Sequence changes in a minibinder against a Coemansia phosphodiesterase

The target was the 2',3'-cyclic-nucleotide 3'-phosphodiesterase from Coemansia.

Target sequence: MSKKYSLWLCPSQDSTAFSFISSIINQFAQSINSPQFSPHLTLFSPIRADTDKEALDQVVEYANKLREHEFTDLSVNIVDVGTGHRFHHCLFLEEMRGPLVDANSIACKHWAAASQSPYRPHVSLVYGEYDTEKLNSLQRQVRAMLPTDMAQVSFKTNKIYVVETSGACAQWYIAGHVTL

Starting minibinder: MLWLIYRDERGNEIGLPVSAEQARRLAGEPNVRIEEAGSLLTPEQRRRNREAIASGQIMPFSERERIARR

Predicted structure:
């Protein structure tokens, strides 16, 4: 079976956004026993390849297409807190849906992916499935922890991480990254 | 985590995770550099996630299993 890869945008580990988002993820891991994971926004998934090298080669070509469209970096601009009833779309920071939508559209064309639903860029805080009442409570907790200025949980990067995400989150690994 | 940073023949800058042994062998090669940065998860975090999955507190990540539960 071929491996599945995801493209991640990540705050640098010395950034305020990394510290803040990591703190929230880890707090919920302790309080509601949700999984731990590194702060990230998924730019595109899935990419299918038999090897890490093959996946990286495909992403190099995608990065070239991004440069052709004048992307020199990618900004993750957080605007709100959202909730949902799907395991990997549960409690998250909502991104403004500006240039990242265009970058995702380029990825969809590059990998010939069928458009199934609108791309909703986000940074997950909790993976899980909860009823509406619990989600509302968790959302209020996150809002109480967030700064007034969302720039503190926003970030910019010129690196696209290629992450093997076929298995459970404990088995995820970074195959490499490509710099724009 | 240790990263090998290099440029390919077309000028693309690529990073690959490497071991300490690989980093030592590659130190000094032209057009490469070694950088240290954090990893996705610590061994303890990976262990905690595996335990939570095994106890049924969180679902396995598999797309097939998630589809079956919707």

All structures and binding outcomes here were computed, and none was measured in an experiment.

Step 1. With Arg10Tyr in place, predicted binding fell below that of the starting design. Arg10, in a binder loop, had formed a salt bridge with the target's Glu61, whereas tyrosine found no lasting partner. An uncharged ring cannot replace a positive charge opposite a carboxylate, which probably explained the loss. New packing between binder Leu41 and target Gln36 did not make up for it, and the starting design remained the current lead.

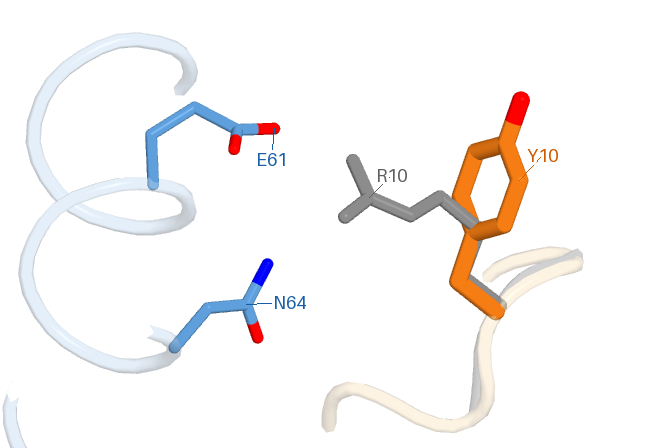
Arg10Tyr beside target Glu61 and Asn64, with the old side chain in gray, the new one in orange and the target's residues in blue. Dashes in these pictures mark polar contacts in a single prediction; the text goes by what most predictions agree on, which may be fewer bonds.

Step 2. For Leu40Ala, the predicted binding outlook was neutral. From its loop, the binder's leucine had rested against the target's Trp8, Trp172, Tyr173 and Ile174, while alanine only grazed target Gln13, Phe18, Ser38 and Pro39. Giving up that much hydrophobic packing would usually carry a cost, so the contacts did not explain the result. The change was not kept.

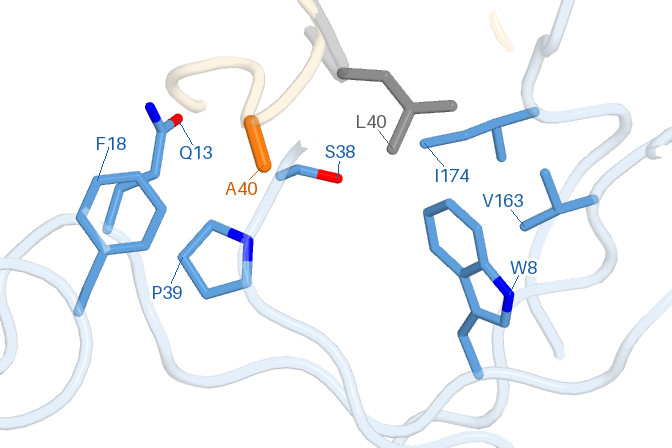
Leu40Ala among target Trp8, Gln13, Phe18, Ser38, Pro39, Val163 and Ile174.

Step 3. The Glu13Gln/Ala37Gly/Arg46Tyr variant was predicted to bind the target about as strongly as the current lead. In the binder's second strand, glutamine preserved the glutamate's backbone hydrogen bond and packing with target Thr179 and added another hydrogen bond to it. Position 37, in the third strand, only brushed the target's Gln13 as either alanine or glycine. In the second helix, tyrosine gave up the arginine's hydrogen bond to the backbone of target Ala170 and made only faint contact with that residue and Trp172. A gain and a loss may have cancelled, or each change may have mattered little. None was carried forward.

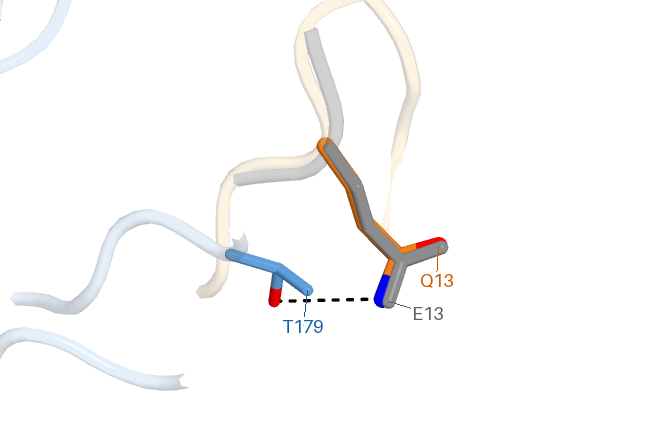
The binder's Glu13Gln change next to target Thr179.

Step 4. Gly15Thr was predicted to make the design a looser binder than the current lead. Gly15, in the second strand, had paired backbone to backbone with target His177. Threonine kept that bond and added packing and a further hydrogen bond with the histidine, but the binder shifted on the target. Binder Trp3 came away from target Gly176 and His177, and binder Gly38 lost its backbone hydrogen bond to target Gln13, which now met binder Leu40. Making room for a branched side chain apparently cost more than its local contacts returned, and glycine stayed.

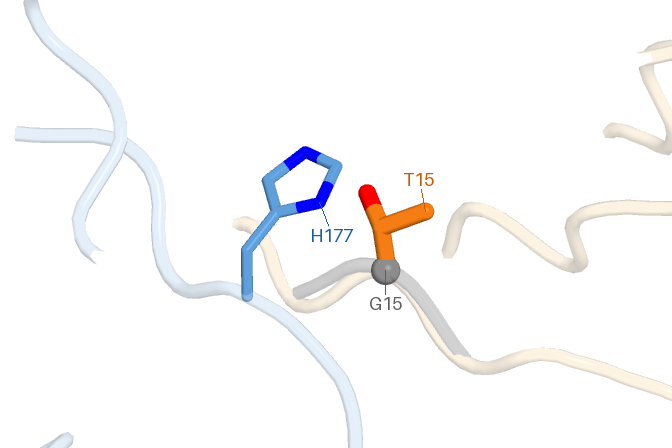
Gly15Thr next to target His177.

Step 5. Gly15Tyr/Gly38Gln/Arg66Glu was evaluated, and the computed verdict was a large loss. The variant could not be placed reliably on the target. Previously, binder Gly15 had bonded through its backbone to target His177, and the loop residue Gly38 to target Gln13, while Arg66 in the binder's third helix had no persistent contact. Since threonine had already been unfavorable at position 15, the much bulkier tyrosine was a likely cause, although this step did not separate the changes. All were dropped.

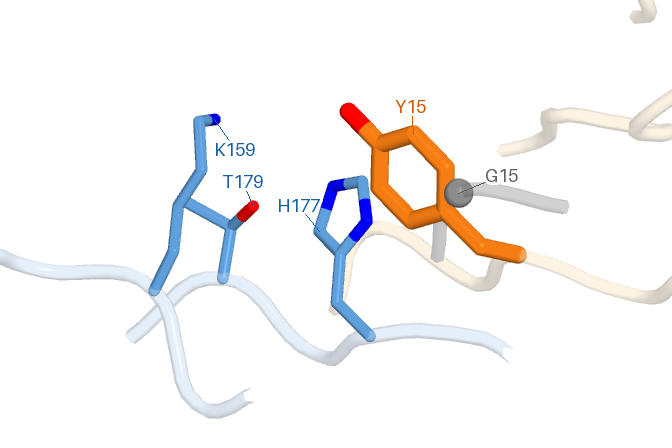
Gly15Tyr with target Lys159, His177 and Thr179.

Step 6. With Glu13Ala/Ala52Ser/Phe61Arg in place, modelled binding fell. Alanine at strand position 13 retained the backbone bond to target Thr179 but no longer packed against it. Serine at position 52, in the second helix, lost a marginal contact with target Asn33. In the third helix, Phe61 had lain against the target's His88 and Trp172, and arginine made no stable contact in its place. Lost packing at either 13 or 61 could have accounted for the decline, and the current lead was unchanged.

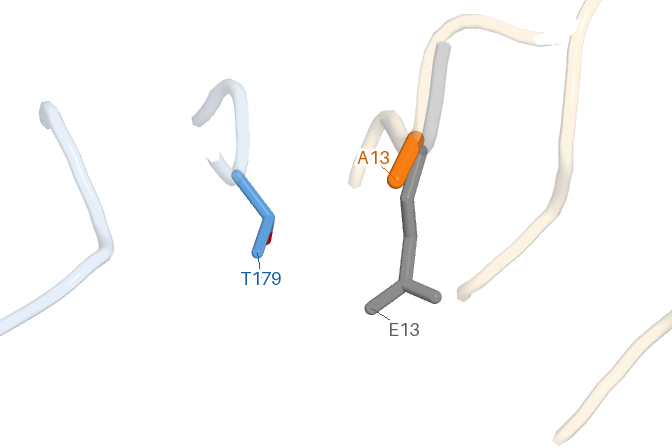
Glu13Ala next to target Thr179.

Step 7. The predicted binding outlook for Pro17Gly was negative. The proline ring, in the binder's second strand, had sat against target Ala175, and glycine exchanged that packing for a hydrogen bond between the backbones. The binder moved, bringing its Leu16 onto target Leu56 and breaking the bond from its Gly38 to target Gln13. Proline supplies both a nonpolar surface and a restrained backbone, and the new hydrogen bond seemingly did not repay their loss. Proline was retained.

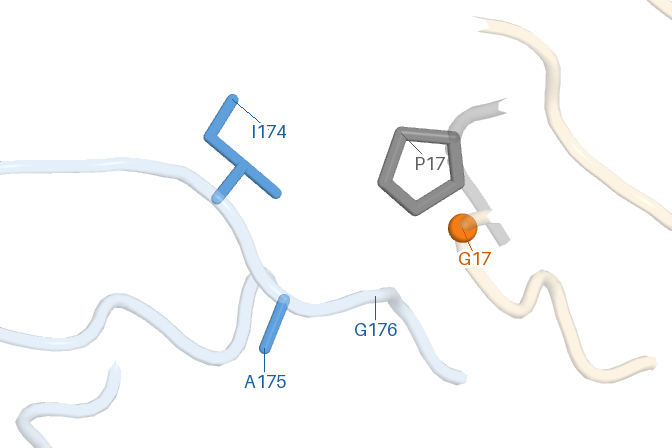
Pro17Gly alongside target Ile174, Ala175 and Gly176.

Step 8. Assessed against the target, the Arg10Ser/Glu13Trp/Leu40Ser variant was predicted to bind far less strongly than the current lead. Serine at loop position 10 abolished the salt bridge to target Glu61. Tryptophan at strand position 13 kept the backbone bond to target Thr179 but, for all its size, did not pack there. Serine at loop position 40 traded the leucine's largely aromatic neighbors for contact with target Cys10 and a backbone hydrogen bond to target Ser38, and the binder settled differently. Several losses plausibly added up, and the variant was set aside.

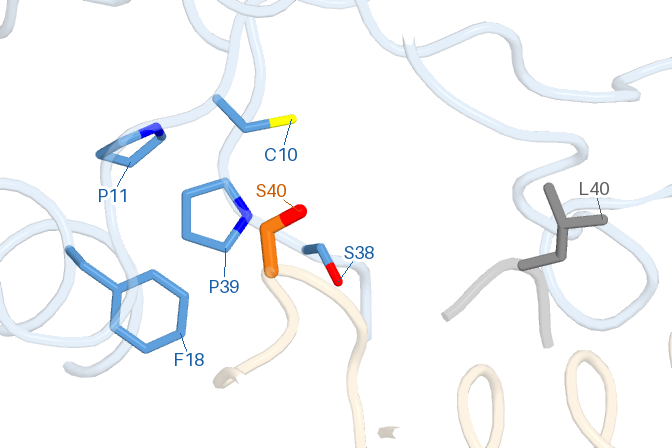
Leu40Ser with target Cys10, Pro11, Phe18, Ser38 and Pro39, the old binder superimposed on the new pose.

Step 9. Gln57Glu was expected to make the design a tighter binder than the current lead. The glutamine, in a binder loop, had hydrogen bonded to target Asn33. Glutamate instead formed a salt bridge with target Lys3, and binder Gln45 gained packing against target Ala170. Glutamine and glutamate have almost the same shape, so the benefit probably came from offering a negative charge to the lysine. This variant became the current lead.

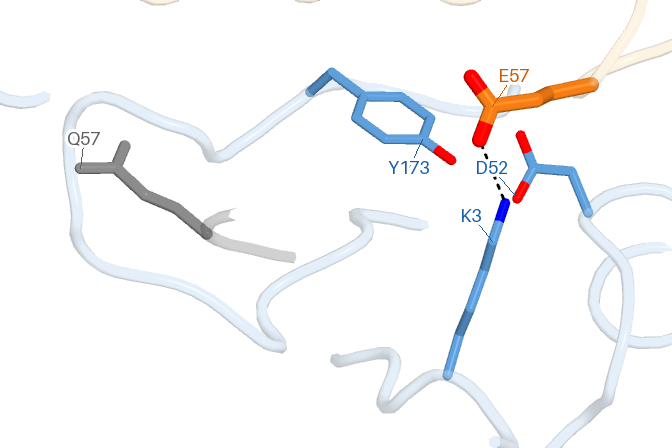
Gln57Glu with target Lys3, Asp52 and Tyr173, the old binder superimposed on the new pose.

Step 10. Ala52Thr was tried on that background, and the computed verdict was a large loss. In the current lead, Ala52 of the binder's second helix now nestled against target Tyr173. Threonine lost that contact and only skimmed target Asn33, while the binder shifted and its Thr42 separated from target Phe37. A methyl group can fit closely against an aromatic ring where a branched, partly polar side chain may not, and threonine is also less suited to helices. Either effect could have contributed, and alanine stayed.

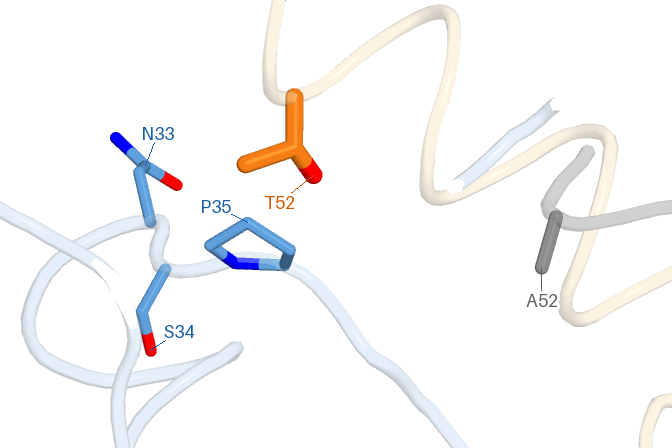
Ala52Thr with target Asn33, Ser34 and Pro35, the old binder superimposed on the new pose.

Step 11. With Glu13Asp in place, predicted binding fell steeply. Aspartate preserved the negative charge and the strand's backbone bond to target Thr179, but it is shorter by a methylene group and lost the packing against that threonine. Alanine and tryptophan had lost the same packing in combinations that fared poorly, whereas glutamine had kept it in one that held level. This suggested that reach and fit mattered more here than charge. The current lead kept its glutamate.

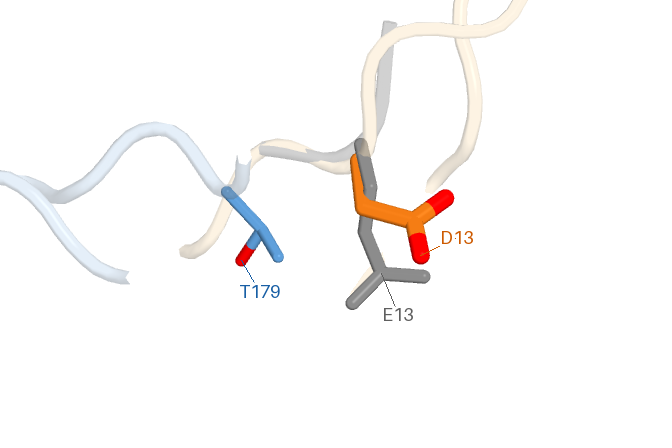
Glu13Asp next to target Thr179.

Step 12. For Gly15Leu, the computed binding outlook was strongly negative. Where glycine had paired the binder's second strand with the backbone of target His177, leucine yielded no trustworthy bound arrangement, so its contacts could not be read. Unlike step 5, this step isolated position 15. Together with the threonine and tyrosine variants, it implied that the paired strands left little room for a side chain there. The change was rejected.

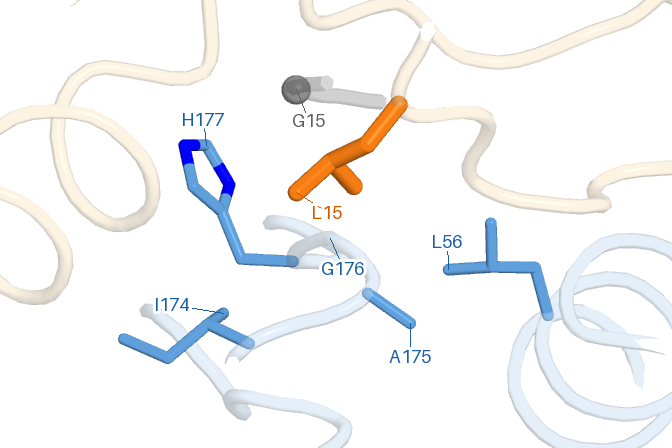
Gly15Leu with target Leu56 and Ile174 through His177, the variant superimposed on the earlier design's pose.

Step 13. The Asn49Gln variant was predicted to bind the target more strongly than the current lead. Asn49, in the binder's second helix, had leaned on target Tyr173 and hydrogen bonded to the backbone of target Ile174. Glutamine kept both interactions and also packed against Ile174. Its extra methylene presumably added nonpolar contact while the amide still reached its partner. The change joined Gln57Glu in the current lead.

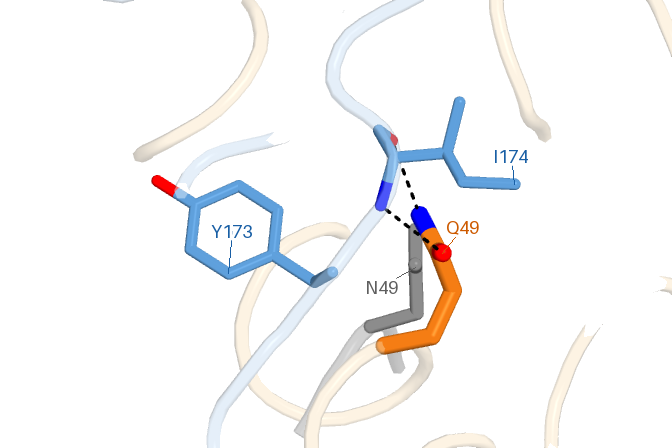
Asn49Gln beside target Tyr173 and Ile174.

Step 14. Gly38Pro/Thr42Pro/Arg64Leu was predicted to give a tighter binder than the current lead. Loop residue Gly38 had by now been making only a glancing contact with target Gln13, whereas proline packed against it and formed a backbone hydrogen bond to it. Proline at loop position 42 maintained the threonine's packing with target Gln36 and Phe37, and position 64 in the third helix had no consistent contact before or after. Elsewhere, binder Glu57 gained a hydrogen bond and packing with target Tyr173, while binder Trp3, Leu41 and Glu44 lost contacts with target Ile174, Ser38 and Ala170, respectively. The prolines may have stiffened the loop in a useful shape, but no single change could be credited. All three passed into the current lead.

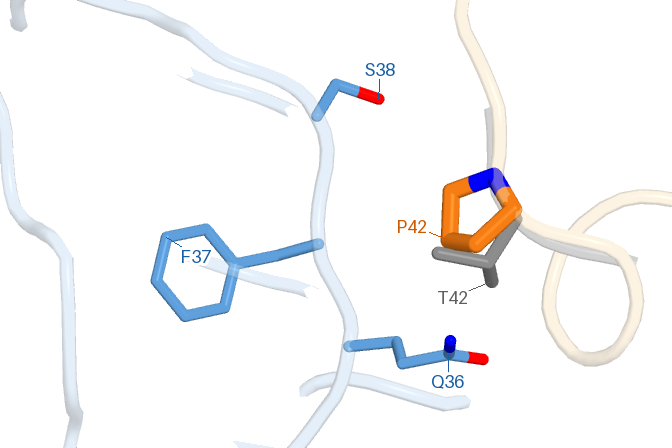
Thr42Pro beside target Gln36, Phe37 and Ser38.

Step 15. Glu44Ala was evaluated, and the predicted verdict was neutral. Glu44, in the binder's second helix, had only brushed target Gln36 and Ala170, and alanine did the same. Removing the charge and most of the side chain made little difference, as would be expected at the rim of an interface. The change was not adopted.

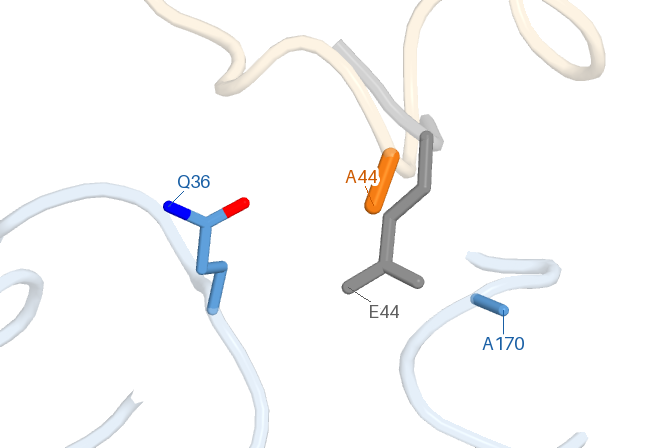
Glu44Ala near target Gln36 and Ala170.

Step 16. With Ser39Thr in place, modelled binding stayed about level. Both residues at this binder loop position made only slight contact with target Gln13. Threonine retained the hydroxyl and added a methyl group that apparently found nothing to rest against, so the current lead stood.

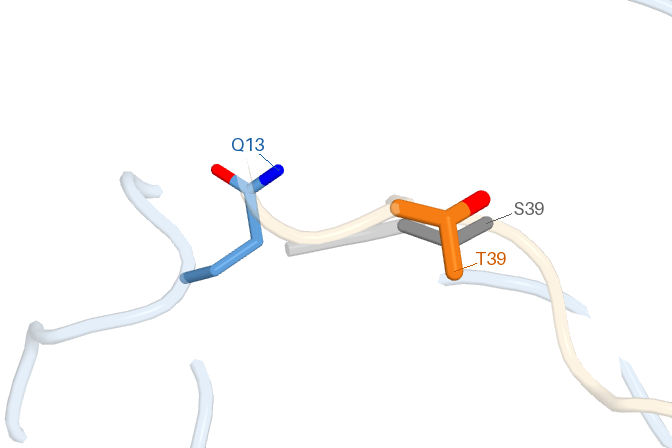
Ser39Thr near target Gln13.

Step 17. The predicted binding outlook for Glu44Gln was neutral. In place of the glutamate's faint contacts with target Gln36 and Ala170, glutamine reached from the second helix to form a hydrogen bond with Gln36. Peripheral hydrogen bonds often merely replace bonds to water, which may be why this one brought no clear benefit. Glutamate was kept.

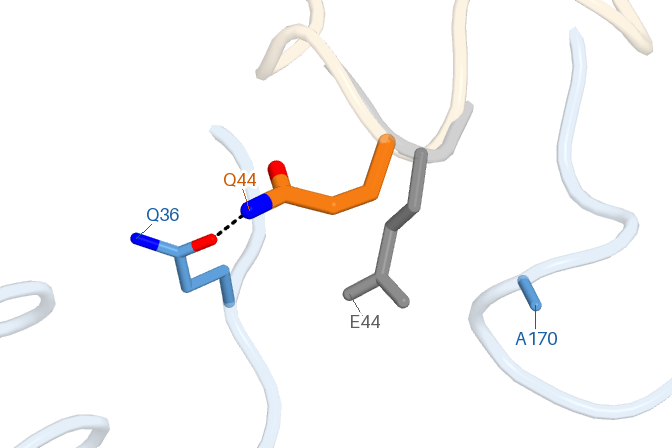
Glu44Gln near target Gln36 and Ala170.

The best design overall was the one from step 14, carrying Gly38Pro/Thr42Pro/Asn49Gln/Gln57Glu/Arg64Leu. Its predicted binding was far better than that of the starting design, and its interface was modelled with confidence.

Final minibinder: MLWLIYRDERGNEIGLPVSAEQARRLAGEPNVRIEEAPSLLPPEQRRRQREAIASGEIMPFSELERIARR

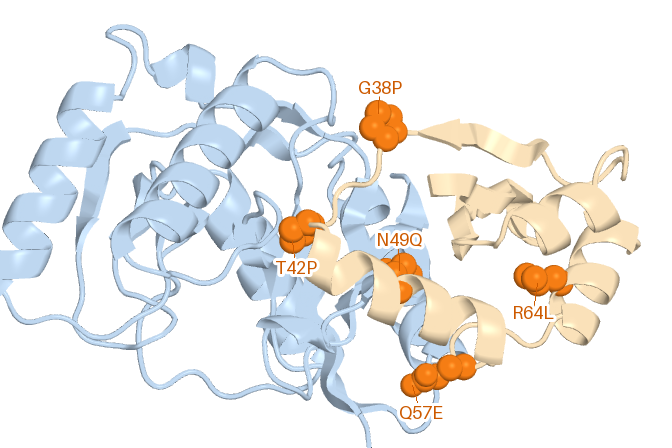
The whole final complex, with the target in pale blue, the binder in pale orange and the side chains that differ from the start as orange spheres.

The predictions favored a binder whose second strand paired closely with the target's strand from Ala175 to Thr179. On the binder, that meant glycine at 15, proline at 17 and a side chain of glutamate's length at 13. Around this pairing, binder Arg10 supplied a positive charge for target Glu61. Binder Trp3 covered target Tyr161, Gly176 and His177, and binder Asn12 and Ile14 met target Val60, although these three positions were never varied.

The other favored patch centered on target Tyr173 and Ile174. It suited a small alanine at binder position 52, the longer amide of glutamine at 49, and a glutamate at 57 that also reached target Lys3. Prolines at binder positions 38 and 42 were favored as part of a group with Leu64. Positions 39 and 44 were indifferent to the changes tried, and Leu40, despite its extensive packing, tolerated alanine in the starting design. The predictions argued against adding bulk at 15, shortening 13, placing glycine at 17 or threonine at 52, and giving up the salt bridge at 10.